Minibinder mutations along the strand edge of an ACT domain

A methionine on an exposed strand edge was the most distinctive residue of this site, offering a binder both its backbone for hydrogen bonds and its flexible, nonpolar side chain for packing. It belonged to the target, an ACT domain-containing protein from Actinomycetota. All structures and binding effects here were computed and would need confirming by experiment.

Target sequence: MLEEIVVQTKDEPGTLAGVGELLGNAGVNIETLAASNVFGSGVVHIVVDDGEDAAELLRSNGYKVISCRSVMTATLDDSPGALGQYCRRLADAGVEISAAYMAKRAGGESELIFAVDDLEAAQGA

Starting minibinder, 92 residues: SLSEEEVITVKLKSLKGLSSAQFFADAFDIAMEETLKAFGLTLDDVSKIESMAILLEDGLAILNVLFDDGSVATAVFDEDGNLVIRLRRADS

A model of the two together, with the target as the first chain:
């Protein structure tokens, strides 16, 4: 089960690499990650399989875990505007999106991962 | 290694008045196109993106892009609706 973990970090160089190394050394499969330094705080979003184990590892290594929640995936062709069109479909279904991730997969398709307020409604759209 | 940070501000006309999901979709398309343009690329070059994320943090939309050559960009919509792109280019 794919989950998003959000951690609050100090705004220090190498924090993103440090998270990646910690999880990678523990054999955690990282689907994707992103960092934000808005308003002087560092926040790292990490998408992994089995987020409960990853979140506990992060906590035991001094990271402040803010949330751990299930996310949905979708596969779209690698065309301009495909993500925006999919987001509009979610909007028409009344779904709020808090994060979207895209990473390349072998074969030229893009995997999309969404953190949403209503996972069941988003999966039905 | 990465270059020094470059900051580009793109003045945008109107994203006000949209629902949060519609804003998210429109903001993503605009931020992606302008970020690619900052690297001399177009939407036809989406395949050069290794990964990306768009996050909604405290009402701000933030786009993070990692290119396959290691270049990085962060694009953020400011309070006036302008897009501020911060980028660093990889040495090849």

The binder's second strand paired with the target backbone at Ser98, Ala100, Met102 and Lys104. Its first helix lay against the target helix carrying Leu83 and Arg88, and its third strand reached target Val38 and Phe39. Each design mutated the current lead, meaning the best binder so far, and was compared with it.

The first design combined Ala21Arg, Leu55Lys and Ile62Asp, and it scored below the starting binder. The original residues had made nonpolar contacts: Ala21 with target Ala91, Leu55 with target His45 and Tyr101, and Ile62 with target Val38. Burying charges there was plausibly costly, but the variant could not be placed reliably, and no single mutation could be blamed.

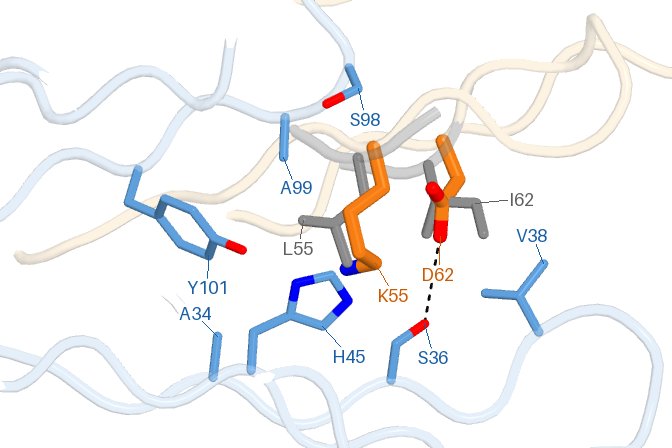
Leu55Lys and Ile62Asp, with old side chains in gray, new ones in orange, and target residues including Val38, His45 and Tyr101 in blue. The close-ups each come from a single predicted structure, whose polar contacts are dashed; the text follows the consensus of the predictions, so the two can differ.

Phe24Met, in the first helix, scored about level with the current lead. The ring had rested on target Cys87 and Ile97, whereas methionine reached Ile97 and Ser98, and binder Ala25 lost touch with target Gly84. Another sizeable nonpolar side chain apparently served as well, and phenylalanine stayed.

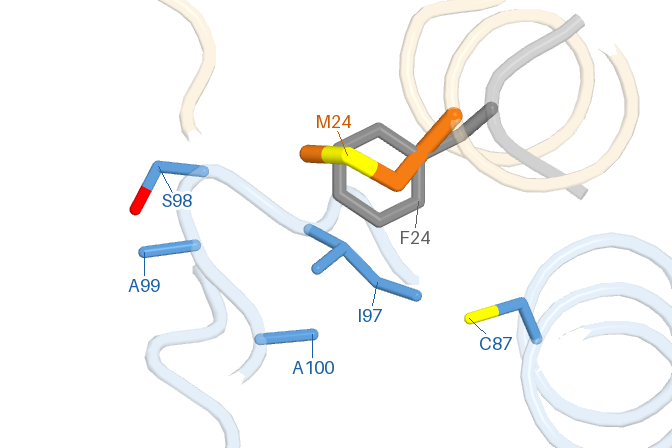
Phe24Met beside target Cys87, Ile97 and Ser98.

Leu56Ser left predicted binding essentially unchanged and was not kept. Both versions of this second-strand residue touched target Ser98 and paired with its backbone, which suggested that the leucine side chain added little. Binder Ala25 and Leu43 lost their respective contacts with target Gly84 and Pro80 at no evident cost.

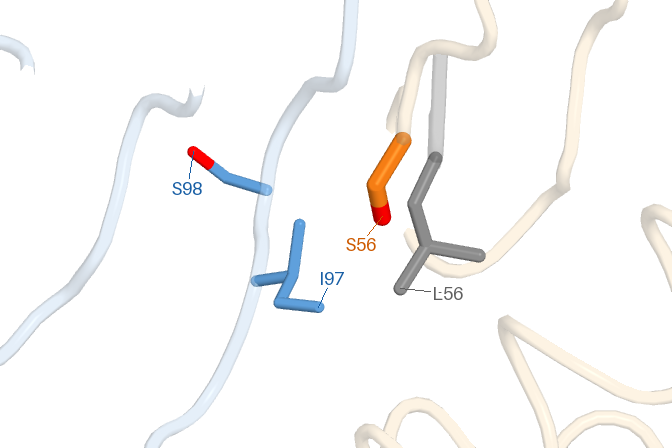
Leu56Ser beside target Ile97 and Ser98.

With Ser47Gln, Ile49Gln and Leu60Ile together, the binder was predicted to bind more weakly. In the loop before the second strand, the Ser47 backbone had bonded to target Lys104, and Ile49 had grazed target Met102 and Lys104. Third-strand Leu60 had leaned on target Phe39. No dependable arrangement emerged for the variant, so the cause remained open.

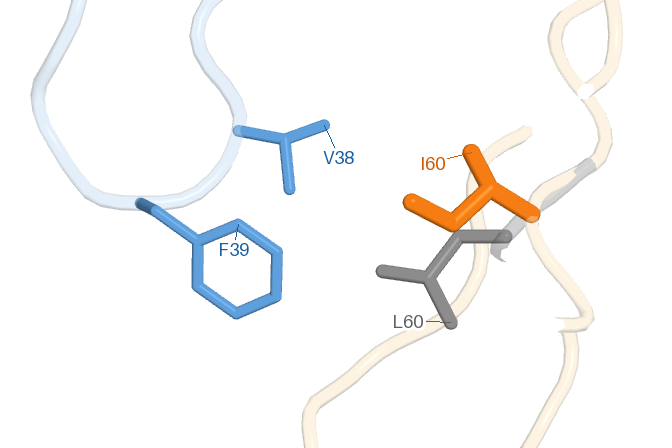
Leu60Ile near target Val38 and Phe39, with the variant overlaid on the earlier design's pose.

Phe28Tyr made no appreciable difference to predicted binding. The ring at this helix position kept its contact with target Leu83 and added Gly84, which binder Ala25 stopped touching. There seemed to be room for a hydroxyl but no reward for it, and the current lead stood.

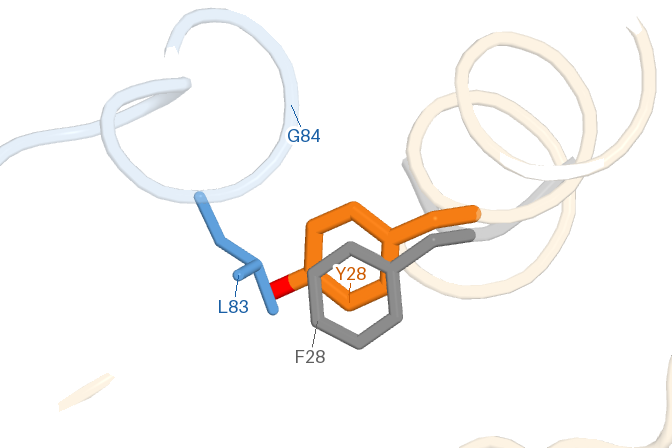
Phe28Tyr beside target Leu83 and Gly84.

Glu57Leu, in the second strand, scored on a par with the current lead and was set aside. A hydrogen bond to target His45 gave way to nonpolar contact with target Val43, and binder Ala25 again left target Gly84. One modest interaction may simply have replaced another.

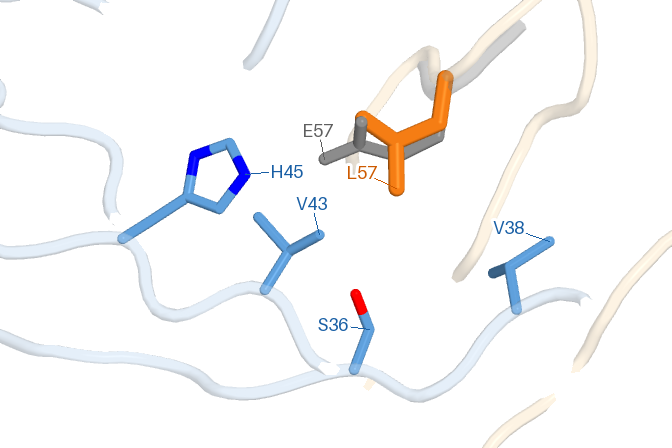
Glu57Leu near target Val43 and His45.

A design carrying Phe28Ser, Asp29Asn and Lys48Glu scored below the current lead. Phe28 had covered target Leu83, while Asp29 only skimmed target Gly81 and Gly84, and loop residue Lys48 had no consistent partner. Losing the ring was the likeliest explanation, though the mutations came together and the modelled complex was too uncertain to check it.

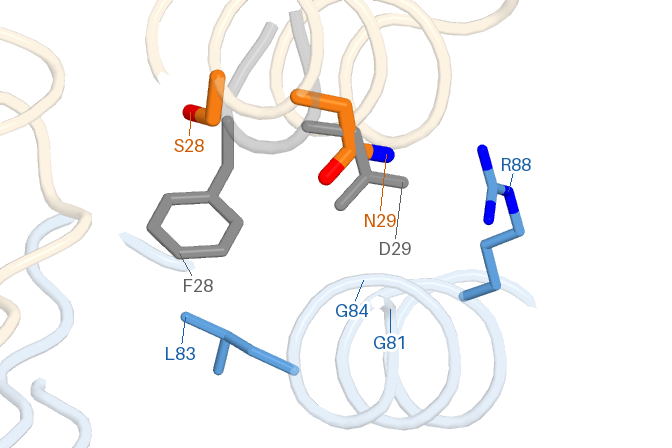
Phe28Ser and Asp29Asn near target Gly81, Leu83, Gly84 and Arg88, overlaid on the earlier design's pose.

Ser51Tyr was predicted to bind about as tightly as the current lead. Serine, in the second strand, had only brushed target Thr32, Met102 and Ala103, whereas tyrosine hydrogen-bonded to the backbone of target Leu33. The binder's Ser47 backbone also gained a bond to target Arg105, and Ala25 lost target Gly84. New hydrogen bonds often just replace bonds to water, which may have applied here. Serine was retained.

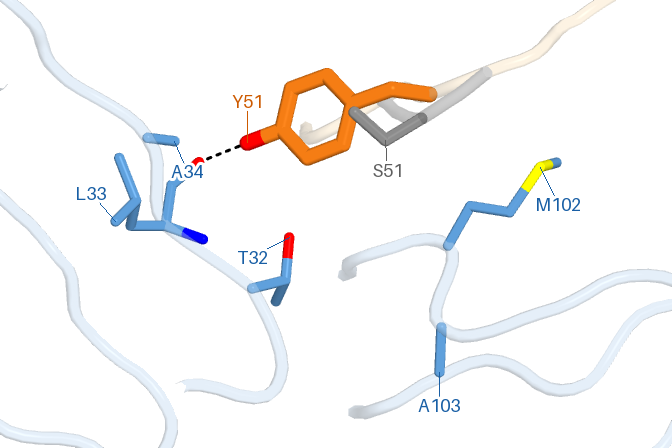
Ser51Tyr near target Thr32, Leu33, Met102 and Ala103.

Val46Tyr scored far above the current lead. Valine had scarcely reached target Asp78 from the binder's loop, but tyrosine lay across target Asp78, Ser79 and Pro80. The backbones of binder Tyr46 and Ser47 both bonded to target Arg105, while Ala25 lost target Gly84. The broad ring probably bridged a gap between the two loops that valine was too short to fill. This design became the current lead.

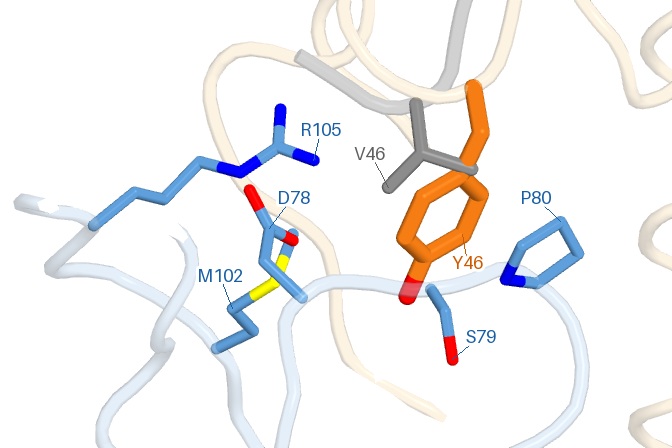
Val46Tyr with target Asp78, Ser79, Pro80 and Arg105.

Adding Ile49Val, Glu50Lys and Leu55Ile gave a design predicted to bind more tightly. Binder position 49 kept a backbone hydrogen bond to target Arg105, and position 50 traded a faint contact with that arginine for faint ones with target Met102 and Ala103. Ile55 held target His45 but lost Tyr101, and binder Val76 left target Val38. These contacts did not explain the gain, and all three mutations were carried forward as a set.

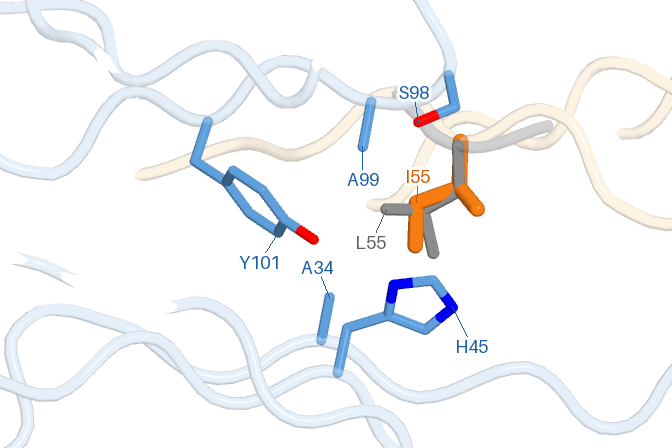
Leu55Ile near target Ala34, His45 and Tyr101.

Ala25Leu, Ile54Val and Ile62His together scored far below the current lead. In the helix, Leu25 kept target Arg88 but lost Gly84, binder Asp26 lost its salt bridge to that arginine, and Phe24 left target Ala99. Val54 preserved backbone pairing with target Ala100. Ile62 had sat against target Ser36 and Val38, whereas histidine hardly met Ser36. Binder Glu57 also left target Val43, although Ser20 gained a bond to the target Ile97 backbone. Crowding at the helix, poorer third-strand packing or both could have been responsible.

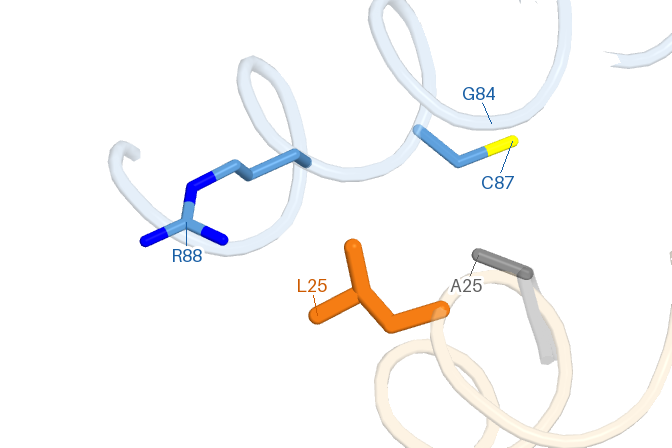
Ala25Leu facing target Gly84, Cys87 and Arg88.

Val49Tyr was predicted to bind far more weakly. Valine had bonded to target Arg105 through its backbone, while tyrosine used its side chain to bond with and lie against the arginine. Binder Tyr46 also came to touch that arginine, but the Ser47 backbone lost its bond to it. The bulky ring may have disturbed the loop's backbone interactions, a loss that extra side-chain contact did not repay.

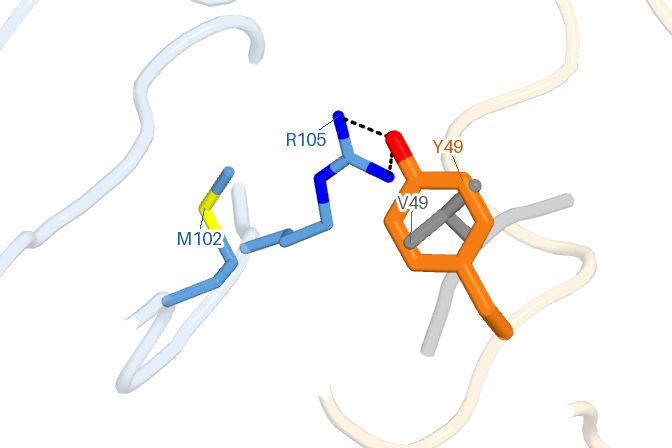
Val49Tyr beside target Met102 and Arg105.

Met52Phe, in the second strand, scored above the current lead and was adopted. Methionine had contacted only target Met102. Phenylalanine kept that contact and the backbone pairing, and also reached target Leu83 and Leu112. The ring likely filled this hydrophobic patch more completely, outweighing a lost hydrogen bond between binder Glu57 and target His45.

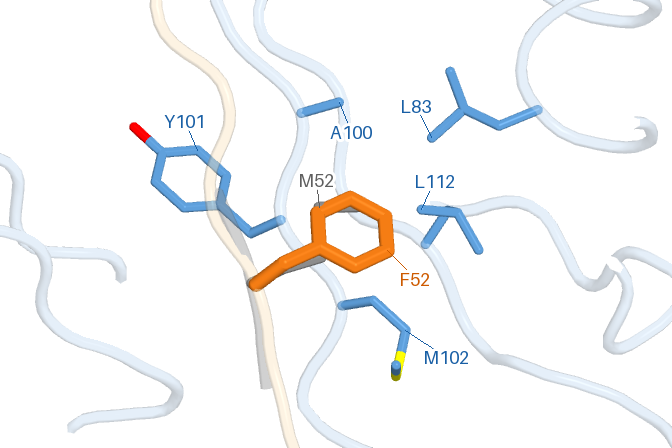
Met52Phe among target Leu83, Met102 and Leu112.

The combination of Ala25Tyr, Tyr46Ser and Phe52Ala was predicted to bind much more weakly. Tyr25 still met target Gly84 and Arg88, but Ser46 retained only a glancing contact with target Pro80, and Ala52 only its backbone pairing with target Met102. The binder also lost the Asp26 salt bridge, the Val49 backbone bond and Ile54's packing against target Ala100, while Asn64 picked up target Ala34. Removing two rings that had each helped alone probably accounted for much of the drop, leaving the effect of Tyr25 unknown.

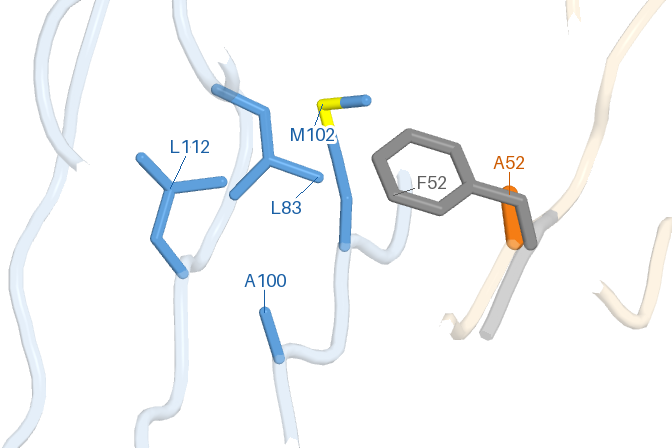
Phe52Ala among target Leu83, Ala100, Met102 and Leu112.

Ile54Val on its own scored about the same as the current lead, which stayed in place. Both branched side chains rested on target Ala100 with the backbone pairing intact, and binder Glu57 gained contact with target Phe39. This pointed to Ala25Leu or Ile62His as the trouble in the earlier triple mutant, although that design had lacked Phe52.

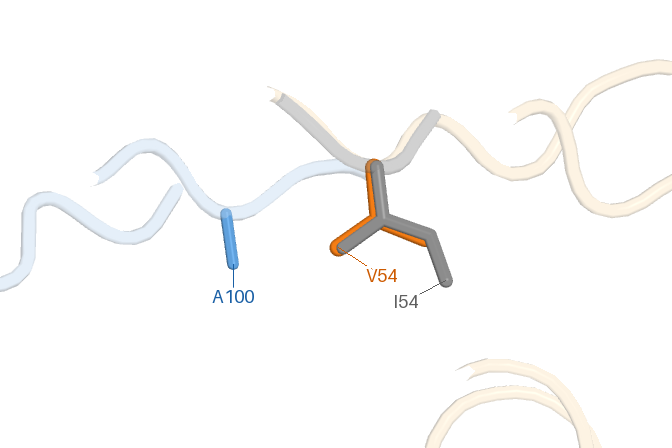
Ile54Val beside target Ala100.

With Ser47Asp, Phe52Met and Ile55Leu, the design scored below the current lead. Binder position 47 remained at the fringe of target Arg105. Met52 kept target Met102 but lost Leu83 and Leu112, while Leu55 added target Ala34 and Tyr101 to His45. Binder Phe28, Glu57 and Asp58 gained contacts with target Pro80, His45 and Phe39 respectively, and Ala25 lost target Gly84. The decline fitted the earlier benefit of Phe52, though the other mutations may have contributed.

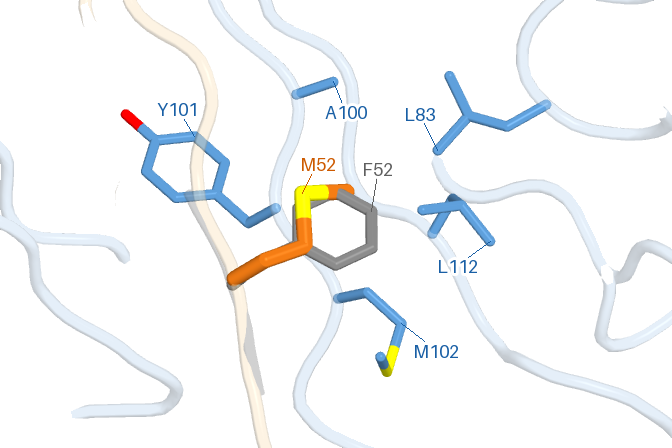
Phe52Met among target Leu83, Met102 and Leu112.

Leu56Ser, repeated on the current lead, produced no real change in predicted binding and was left out. This time serine lost the packing against target Ser98 but kept the backbone hydrogen bond, again suggesting that this position worked mainly through its main chain.

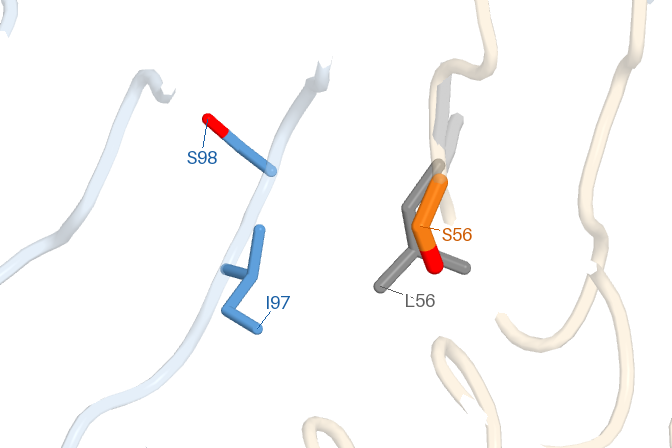
Leu56Ser next to target Ile97 and Ser98.

The best design overall carried Val46Tyr, Ile49Val, Glu50Lys, Met52Phe and Leu55Ile. It was predicted to bind far more tightly than the start, with a confidently modelled interface.

Final sequence: SLSEEEVITVKLKSLKGLSSAQFFADAFDIAMEETLKAFGLTLDDYSKVKSFAIILEDGLAILNVLFDDGSVATAVFDEDGNLVIRLRRADS

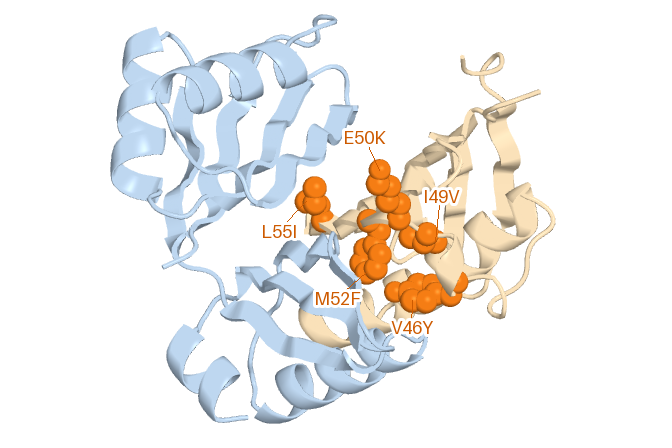
The whole final complex, with the target in pale blue, the binder in pale orange and side chains that differ from the start as orange spheres.

The predictions favored a binder whose positions 52, 54 and 56 paired with the backbone of target Met102, Ala100 and Ser98. The clearest gains came from aromatic rings: tyrosine at binder 46 over target Asp78 to Pro80, and phenylalanine at 52 against target Leu83, Met102 and Leu112. Around them, the best design kept large nonpolar residues at binder 24 and 28, alanines at 21 and 25, aliphatic residues at 55, 60 and 62, and Asp26 opposite target Arg88. Binder positions 51, 54, 56 and 57 tolerated the single substitutions tried.

The predictions argued against shrinking the rings at binder 46 and 52, and against tyrosine at 49, where a compact side chain went with a backbone bond to target Arg105. Less certainly, since they appeared only in combinations, charges at binder 21, 55 and 62, histidine at 62, bulk at 25 and serine at 28 also looked best avoided.